# Fitting a minibinder to a HicA-family toxin

A tyrosine sits on a strand of the target, in a site it shares with two valines, a loop bearing two prolines and one face of a helix. The protein is a HicA-family addiction module toxin from Moorena, and the sequence used here may be a single domain of it.

Target sequence: MSQLPSLTGREIIAALEKAGFTVARVRGSHHILIHDDGRRTVIPVHFRETRGQNLMRYAVVIEKGKNSYGAYVPDLPGCVAVAETLEDVKQLITEAVIFHLEGLKEDGLSAPESVSFCEYIEVA

The binder is a 65-residue minibinder that meets the site mainly through its third and fourth helices.

Starting sequence: MNYEEEMATPKKLREGLKRFIRRVKKKYVRPQAENMLELLEKIPDDDEDAFQLIKRNFIRLLEAQ

The predicted pose of the binder on its target:
Amino acid sequence: MSQLPSLTGREIIAALEKAGFTVARVRGSHHILIHDDGRRTVIPVHFRETRGQNLMRYAVVIEKGKNSYGAYVPDLPGCVAVAETLEDVKQLITEAVIFHLEGLKEDGLSAPESVSFCEYIEVA
Amino acid sequence: MNYEEEMATPKKLREGLKRFIRRVKKKYVRPQAENMLELLEKIPDDDEDAFQLIKRNFIRLLEAQ
Repeated sequence: MSQLPSLTGREIIAALEKAGFTVARVRGSHHILIHDDGRRTVIPVHFRETRGQNLMRYAVVIEKGKNSYGAYVPDLPGCVAVAETLEDVKQLITEAVIFHLEGLKEDGLSAPESVSFCEYIEVA
Repeated sequence: MNYEEEMATPKKLREGLKRFIRRVKKKYVRPQAENMLELLEKIPDDDEDAFQLIKRNFIRLLEAQ
């Protein structure tokens, strides 16, 4: 079977701990794990519900600042991340989106429709 | 209410976030506000670009309520 595996949040956390992550913080059902190399991820731990996953796309805007990168999601107000590198901010905003969508699900709400997209316009 | 003036500094933005977290009723919103506060506490107060990004997105969150 090559489709979605059924893993609980607890099982995912156990696997991440074997890979060198530790649980740094718990906010409600959300467990924030961090690795000594600075990697972070957020794993929701809920009742023992089997979870299906659909692929969803949200536009992300990344802004390069003097000392950091910032990212936000136009269609998810309040969904932001800041990091010292582009690679890190991409990871953090991905985690923030997942966290936001799981919170909506916990409240019995559906994911917002993705209505924003970005284009590059070439100019002389 | 002029959000830009109310949250013109990192200190004022942190206070605004703390007040919001204390009063927010929608559960999906609280973790977003908590994340923004955590970011502000890790970022130097003189990182103007990061401050403005967080401020803008908190204002967007408030306006979406």

All structures and binding outcomes here come from a structure prediction model, not from experiments. Each mutant is built from and compared with the current lead, the best design so far, which at first is the starting design. Swapped residues always belong to the binder.

## Leu13→Met, Tyr28→Met and Val29→Pro

Tyr28, in helix 3, lies against target His100, Gly103, Leu104, Asp107 and Leu109, while Leu13 and Val29 have no lasting partners. The calculation strongly disfavors this mutant.

Neither methionine settles on the target, and Pro29 meets target His100 and Leu104 instead. Proline lacks the amide hydrogen a helix uses, so it may distort this segment.

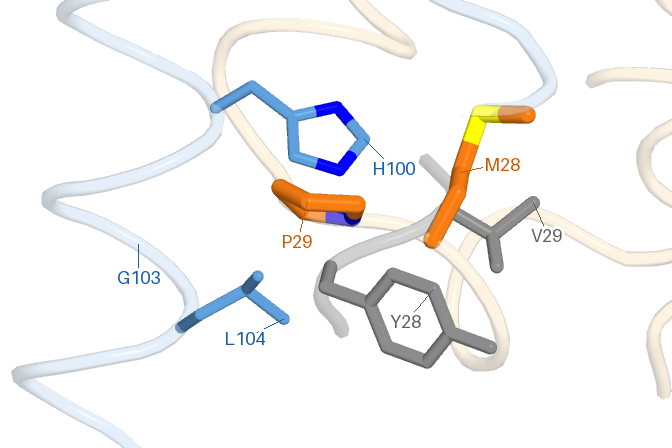
Tyr28→Met and Val29→Pro, with old side chains gray, new ones orange, and target His100, Gly103 and Leu104 blue. Throughout, dashed lines are the polar contacts of just the one model drawn; the discussion ignores those that don't recur across predictions.

## Tyr28→Met and Arg60→Gln

Tyr28 covers the target helix. Arg60, in helix 4, rests on target Pro74 and Pro77 and hydrogen-bonds to the Pro74 backbone. Predicted affinity decreases.

Met28 reaches only target Leu104, and Gln60 finds no stable partner. Two separate patches thin out, and either could account for the decline.

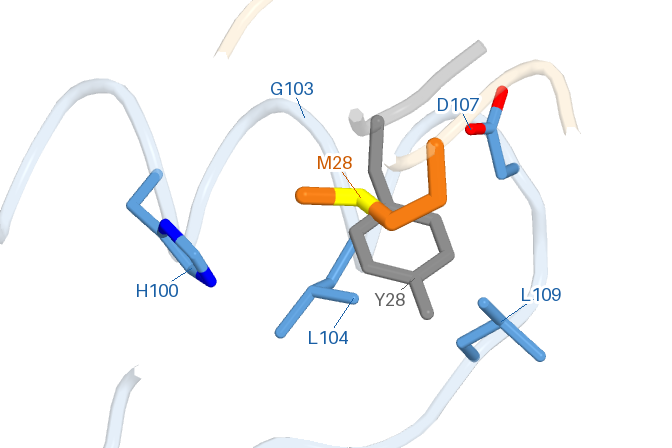
Tyr28→Met beside target His100, Leu104 and Asp107.

## Glu34→Leu and Ala50→Leu

Glu34, in helix 3, makes no persistent contact, and Ala50, in helix 4, touches target Val82. The pair is predicted to be harmless but brings no gain, so it is not kept.

Leu34 stays off the target and Leu50 meets the same valine. Elsewhere, binder Leu53 gains packing while Leu39 and Asp47 lose contacts, changes that may offset each other.

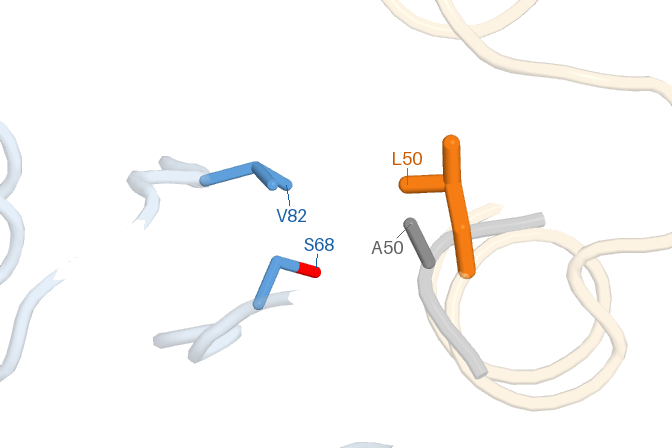
Ala50→Leu with target Ser68 and Val82.

## Tyr28→Met, Pro31→Gly and Asn57→Gln

In helix 3, Tyr28 sits on the target helix and Pro31 touches target Phe99. In helix 4, Asn57 lies against target Tyr72 and Val80. The calculation favors this mutant, which becomes the current lead.

Met28 now covers target His100, Gly103 and Leu104 and keeps the backbone hydrogen bond to Asp107. Gly31 leaves the interface, Gln57 retains both partners, and binder Leu53 gains target Tyr72. Removing a proline may let helix 3 seat better, but no swap can be credited alone.

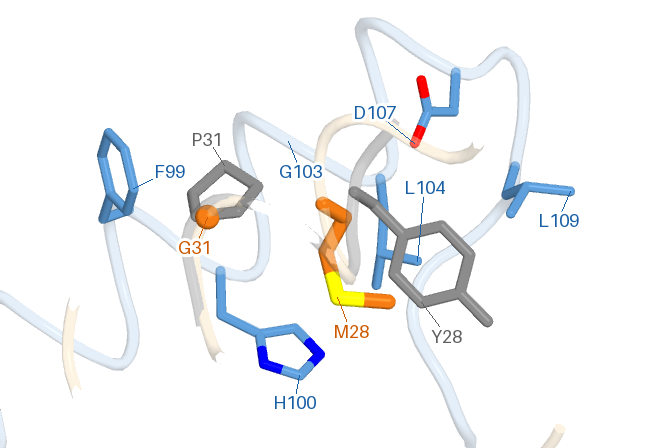
Tyr28→Met and Pro31→Gly near target Phe99, His100 and Leu104.

## Lys27→Arg, Met28→Ile and Leu61→Tyr

Lys27 forms a salt bridge with target Glu106 and a backbone hydrogen bond to Asp107. Met28 lies on the same target helix, and Leu61 grazes target Pro77 and Gly78. The mutant is a poorer predicted binder.

Tyr61 packs more closely, but Arg27 keeps only the salt bridge and Ile28 loses target His100 and Leu104. A shorter, branched side chain probably cannot match methionine's reach.

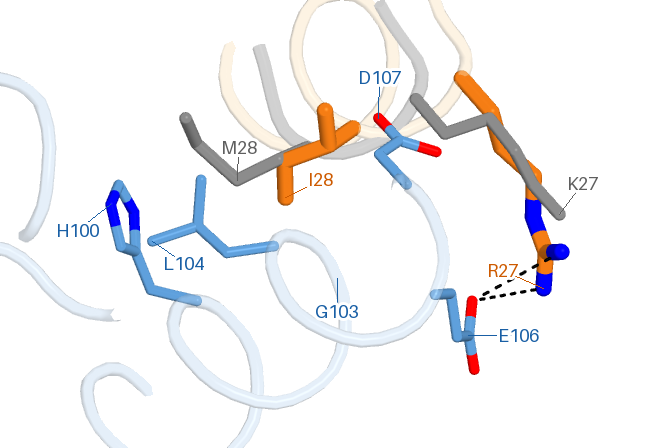
Met28→Ile and Lys27→Arg with target His100, Leu104, Glu106 and Asp107.

## Arg56→Asn and Arg60→Met

On helix 4, Arg56 pairs with the negative charge of target Glu63, and Arg60 bonds to the backbone of target Pro74. Replacing both is predicted to be harmful.

Asn56 loses touch with the target, and Met60 only brushes target Pro77. The likely cost is the two polar links, each made by a long, positively charged side chain.

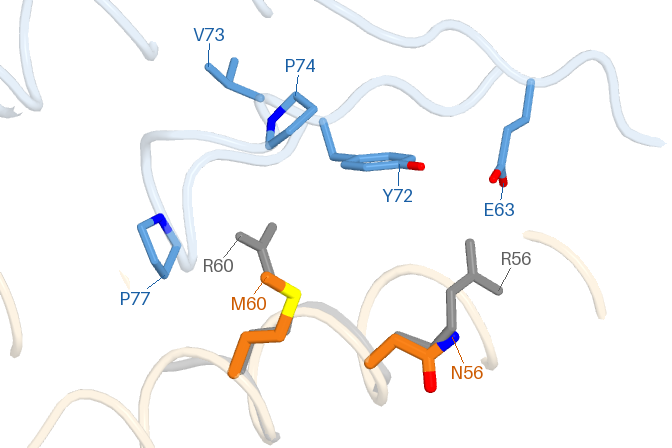
Arg56→Asn and Arg60→Met near target Glu63, Pro74 and Pro77.

## Asn35→Asp and Leu53→Asn

Asn35, in helix 3, hydrogen-bonds to the backbone of target Val80. Leu53, in helix 4, covers target Gly70, Tyr72 and Val80. Predicted affinity is essentially unchanged, and the current lead stays.

The binder shifts position. Asp35 forms salt bridges with target Arg25 and Arg27, and Asn53 bonds to target Ser68 and the Glu63 backbone, while binder Met28 loses much of its hold on the target helix. One arrangement seems to be traded for a comparable one.

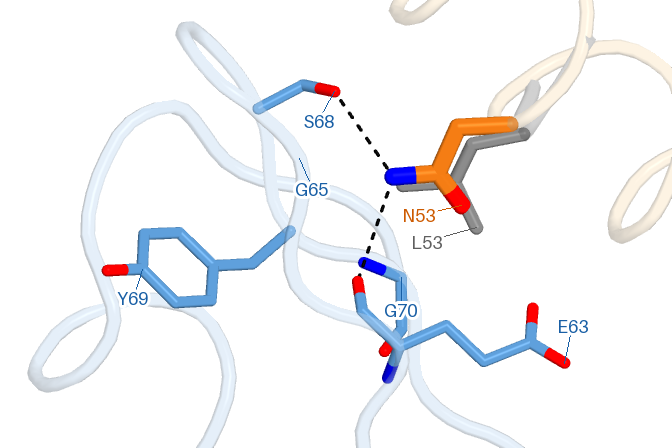
Leu53→Asn among target Glu63, Ser68 and Gly70.

## Ala50→Met and Arg60→Trp

Ala50 touches target Val82, while Arg60 holds the target's proline-bearing loop. Predicted affinity decreases sharply.

Met50 spreads over target Tyr69, Gly70 and Val82, and binder Ile54 loses that valine. Trp60 lies on target Tyr72 and Pro77 without bonding to Pro74. Extra nonpolar surface apparently does not repay those losses.

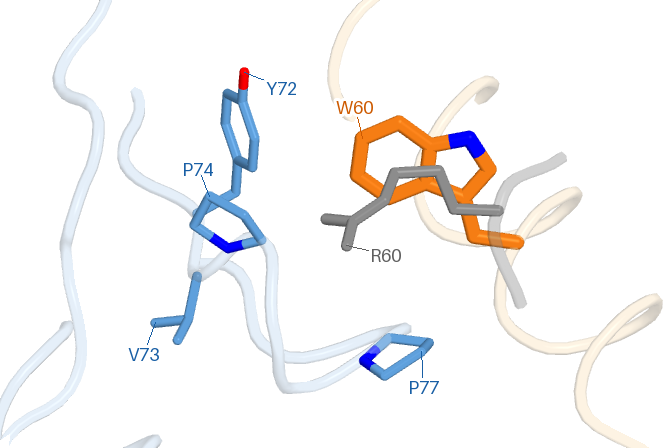
Arg60→Trp with target Tyr72, Pro74 and Pro77.

## Asn35→Trp, Leu53→His and Arg60→Tyr

Asn35 and Arg60 bond to the target backbone at Val80 and Pro74, respectively, and Leu53 rests on the target strands. This combination is disfavored by the calculation.

Trp35 keeps its bond and adds target Leu92 and Ala96, and His53 bonds to target Glu63 and the Ala71 backbone. Tyr60, however, merely skims target Pro77. Losing the arginine, or burying a polar histidine, may outweigh the gains.

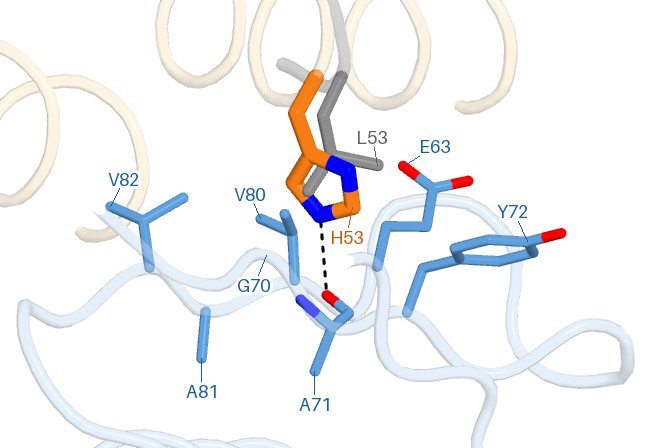
Leu53→His against target Glu63, Ala71, Tyr72 and Val82.

## Leu39→Gln and Gln57→Asn

Leu39, in helix 3, lies along target Val80, Ala81 and Val82, and Gln57 touches target Tyr72 and Val80. The result is a poorer predicted binder.

Gln39 hydrogen-bonds to the backbones of both valines but stops packing against them. Asn57 keeps its partners, though binder Arg60 slips off target Pro77. The valine patch plausibly prefers a nonpolar neighbor.

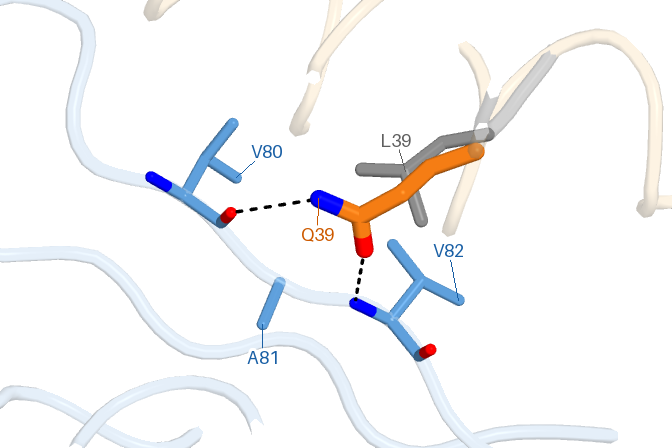
Leu39→Gln along target Val80, Ala81 and Val82.

## Gln57→His and Leu61→Phe

Gln57 sits on target Tyr72 and Val80, and Leu61, a helical turn away, lightly contacts target Pro77 and Gly78. The swaps are predicted to be very harmful.

Both rings pack against those same residues, but binder Met28, Asn35 and Leu53 each lose a contact. The rigid rings may prop the binder away from its other footholds.

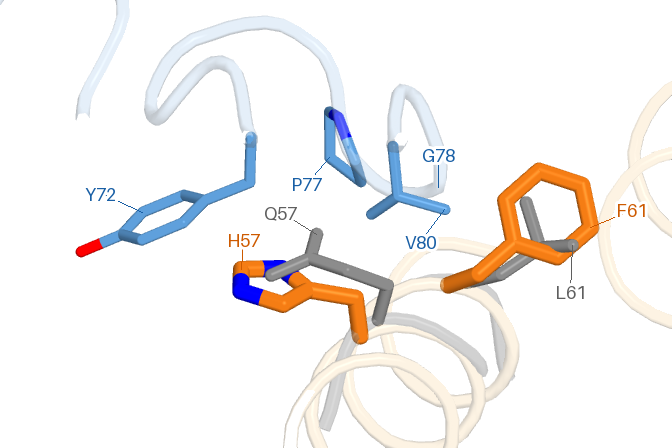
Gln57→His and Leu61→Phe with target Tyr72, Pro77, Gly78 and Val80.

## Met28→Tyr, Gln57→Trp and Arg60→Tyr

Met28 touches the target's helix, Gln57 its strands and Arg60 its loop. With all three made aromatic, predicted affinity decreases steeply.

The binder moves. Trp57 stretches across the strands, Tyr60 leaves the loop for target Tyr72 and Val80, and Tyr28 slides toward target Phe99. Hydrogen bonds to target Pro74, His100 and Asp107 disappear, suggesting that the original fit cannot accommodate this bulk.

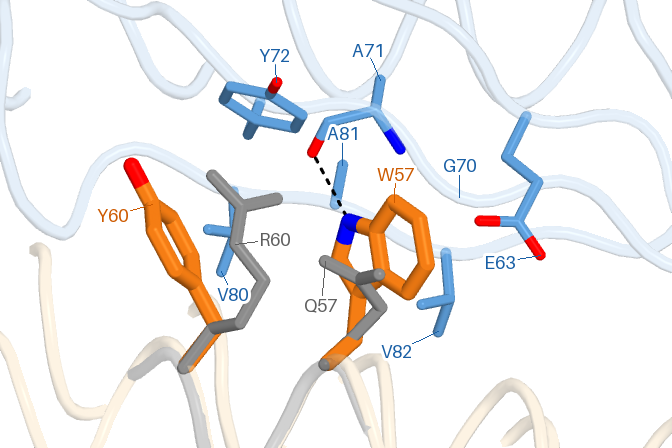
Gln57→Trp and Arg60→Tyr over target Ala71, Tyr72 and Val80.

## Asn35→Phe, Asp47→Asn and Arg60→Met

Each original residue makes a hydrogen bond: Asn35 to target Val80, the loop residue Asp47 to target Ser68, and Arg60 to target Pro74. This mutant is a much poorer predicted binder.

Asn47 preserves its bond. Phe35 leans on target Leu92, and Met60 hardly reaches target Pro77. Neither side chain can donate a hydrogen bond to the target backbone, which likely explains the drop.

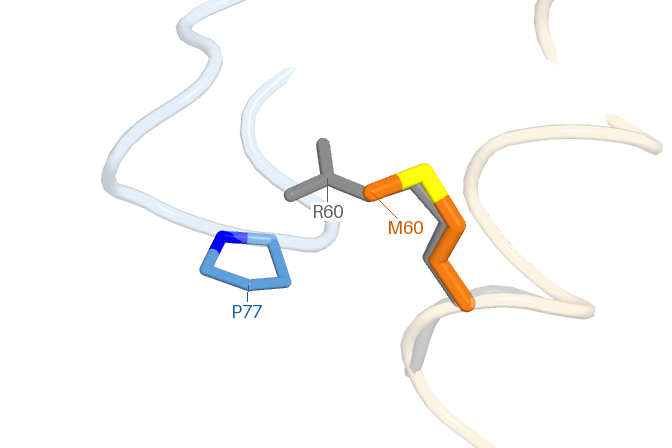
Arg60→Met beside target Pro77.

## Asp49→Thr and Leu53→Glu

Asp49, early in helix 4, touches target Gly65 and bonds to the Lys66 backbone. Leu53 covers target Gly70, Tyr72 and Val80. The pair is heavily disfavored by the calculation.

No reliable placement of the binder emerges, so new contacts cannot be read. One possibility is that glutamate brings a charge onto a nonpolar patch near the like-charged target Glu63.

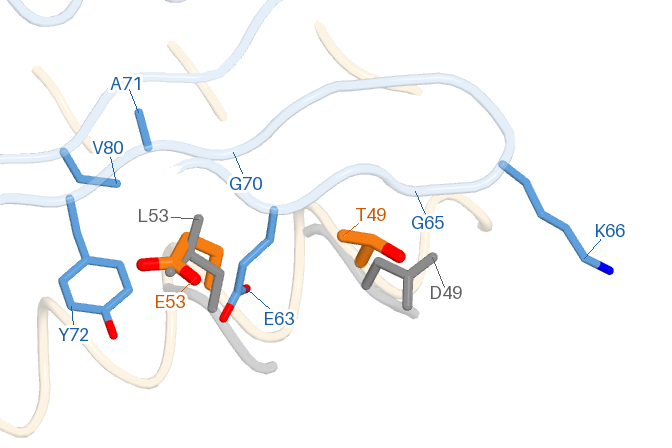
Leu53→Glu and Asp49→Thr with target Glu63, Lys66, Tyr72 and Val80.

## Met28→Phe, Leu39→Val and Asp49→Tyr

Met28 rests on the target helix, Leu39 spans target Val80 to Val82, and Asp49 bonds to target Lys66. Together the swaps are predicted to be harmful.

Phe28 broadens its packing to target Leu109, and Tyr49 exchanges its old bond for others to target Glu63 and Gly70. Val39 reaches only target Val82. Reduced strand coverage or the lost Lys66 bond may be responsible.

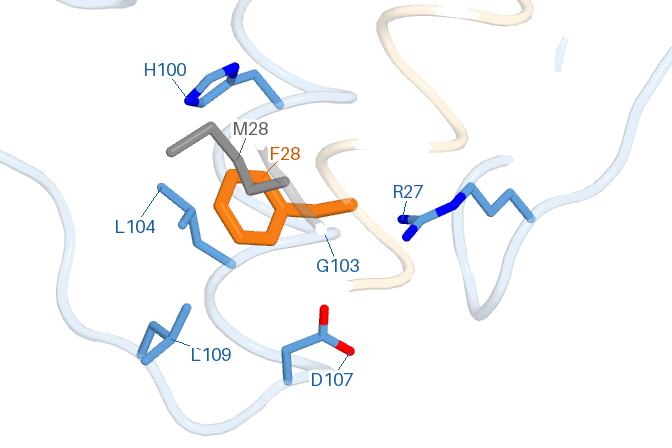
Met28→Phe against target His100, Leu104, Asp107 and Leu109.

## Asp47→Ser, Ile54→Phe and Arg60→Leu

Asp47 bonds to target Ser68, Ile54 in helix 4 touches target Val82, and Arg60 grips the target loop. A large decrease in predicted affinity follows.

Ser47 disengages, and Leu60 retains only target Pro77. Phe54 covers target Val80 and Val82 while binder Leu39 loses both, so the ring seems to displace existing packing just as two hydrogen bonds vanish.

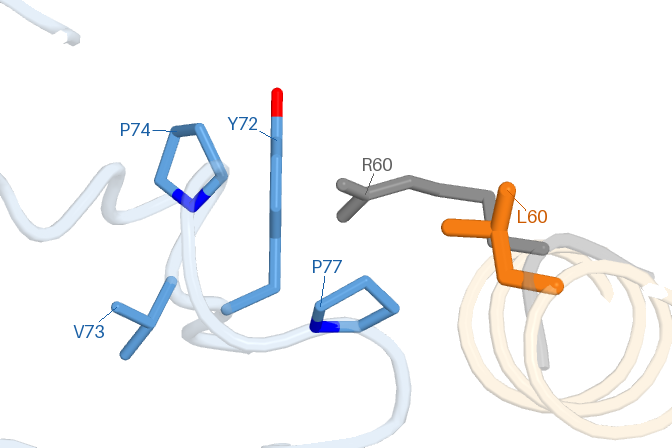
Arg60→Leu near target Tyr72, Pro74 and Pro77.

## Lys26→Arg, Gln32→Val and Arg60→Trp

Lys26, in a loop, grazes target Asp107. Gln32, in helix 3, touches target Gly78 and bonds to His100 and the Pro77 backbone, while Arg60 bonds to target Pro74. The calculation disfavors the mutant.

Arg26 remains peripheral, and Val32 keeps only target Gly78. Trp60 covers both target prolines but lacks the backbone bond, hinting that packing alone is insufficient there.

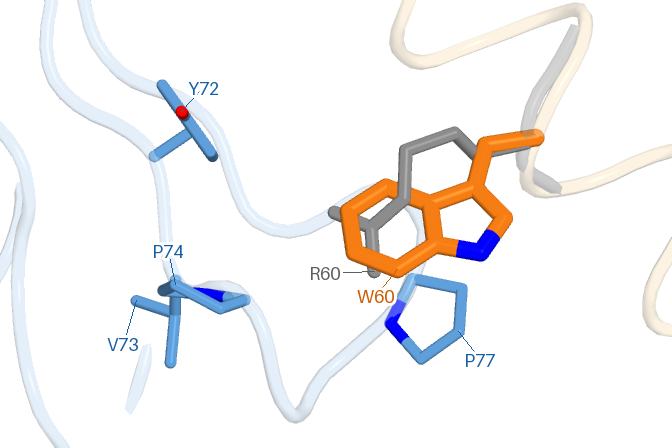
Arg60→Trp beside target Pro74 and Pro77.

## Gln32→Ala and Met36→Ile

Both residues sit in helix 3 and touch target Gly78, and Gln32 also hydrogen-bonds to target His100 and Pro77. Predicted affinity increases, and this mutant becomes the current lead.

Ala32 gives up both bonds, Ile36 settles on target Val80, and binder Lys27 and Leu61 gain packing on target Glu106 and Gly78, respectively. A small, helix-friendly alanine may allow a closer fit while isoleucine complements the valine, though their effects cannot be separated.

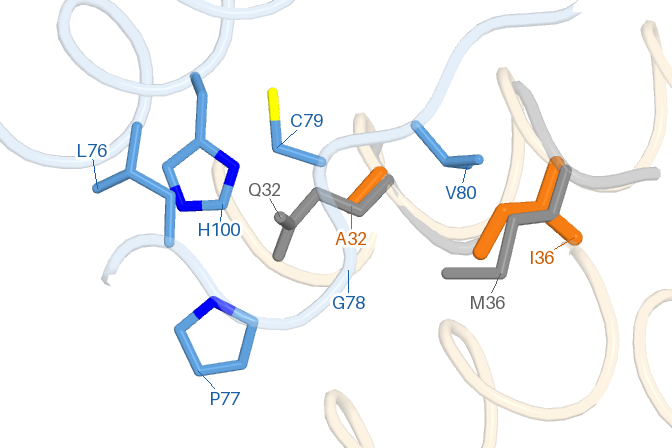
Gln32→Ala and Met36→Ile with target Pro77, Gly78, Val80 and His100.

## Lys26→Phe and Arg60→Gln

Lys26 just reaches target Asp107, and Arg60 lies across both prolines of the target loop. The mutant is a poorer predicted binder than the current lead.

Phe26 packs against target Asp107, but binder Lys27 loses its salt bridge. Gln60 has only faint contact with target Pro77 and, although polar, is probably too short to bond to Pro74.

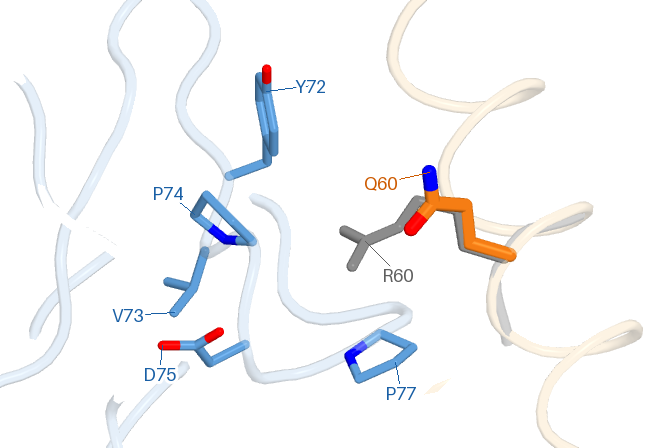
Arg60→Gln near target Pro74, Asp75 and Pro77.

## The resulting design

The best design overall carries Tyr28→Met, Pro31→Gly, Gln32→Ala, Met36→Ile and Asn57→Gln. It is a far better predicted binder than the starting design, and its interface is modelled with confidence.

Final sequence: MNYEEEMATPKKLREGLKRFIRRVKKKMVRGAAENILELLEKIPDDDEDAFQLIKRQFIRLLEAQ

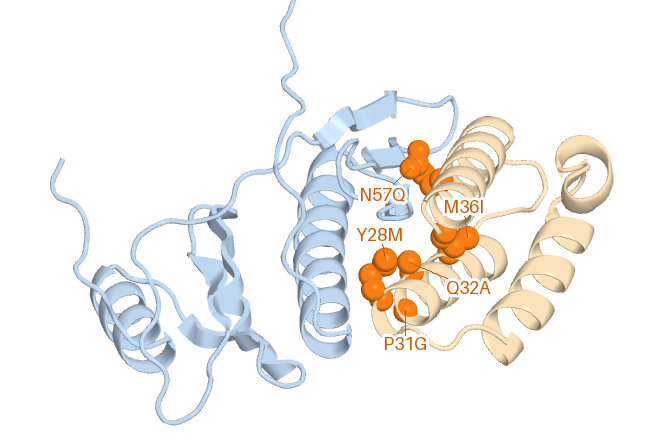
The whole final complex, with the target pale blue, the binder pale orange and side chains that differ from the start as orange spheres.

## What this target wants from a binder

The predictions favor a center of modest-sized nonpolar side chains. Binder Ile36, Leu39, Ala50, Leu53 and Ile54 cover the target strands around Tyr72, Val80 and Val82, with Gln57 alongside. On the target helix, flexible Met28 is favored in the company of Gly31 and Gln57, though not in every combination. A small residue at binder position 32 is favored together with Ile36, even at the price of hydrogen bonds.

Around that center, the favored designs keep polar links from binder to target: Lys27 to Glu106, Asp47 to Ser68 and Arg56 to Glu63, along with Asn35, Asp49 and Arg60 to the backbones of Val80, Lys66 and Pro74, respectively. A long hydrogen-bond donor at position 60 has the most consistent support. Every mutant replacing that arginine loses the bond and is disfavored, although each also carries other swaps.

With the same caution, the predictions argue against proline at binder position 29, rings at 54, 57, 60 or 61, a shorter or polar residue at 39, and glutamate at 53. They favor side chains that fit without dislodging their neighbors over those that simply touch more of the target.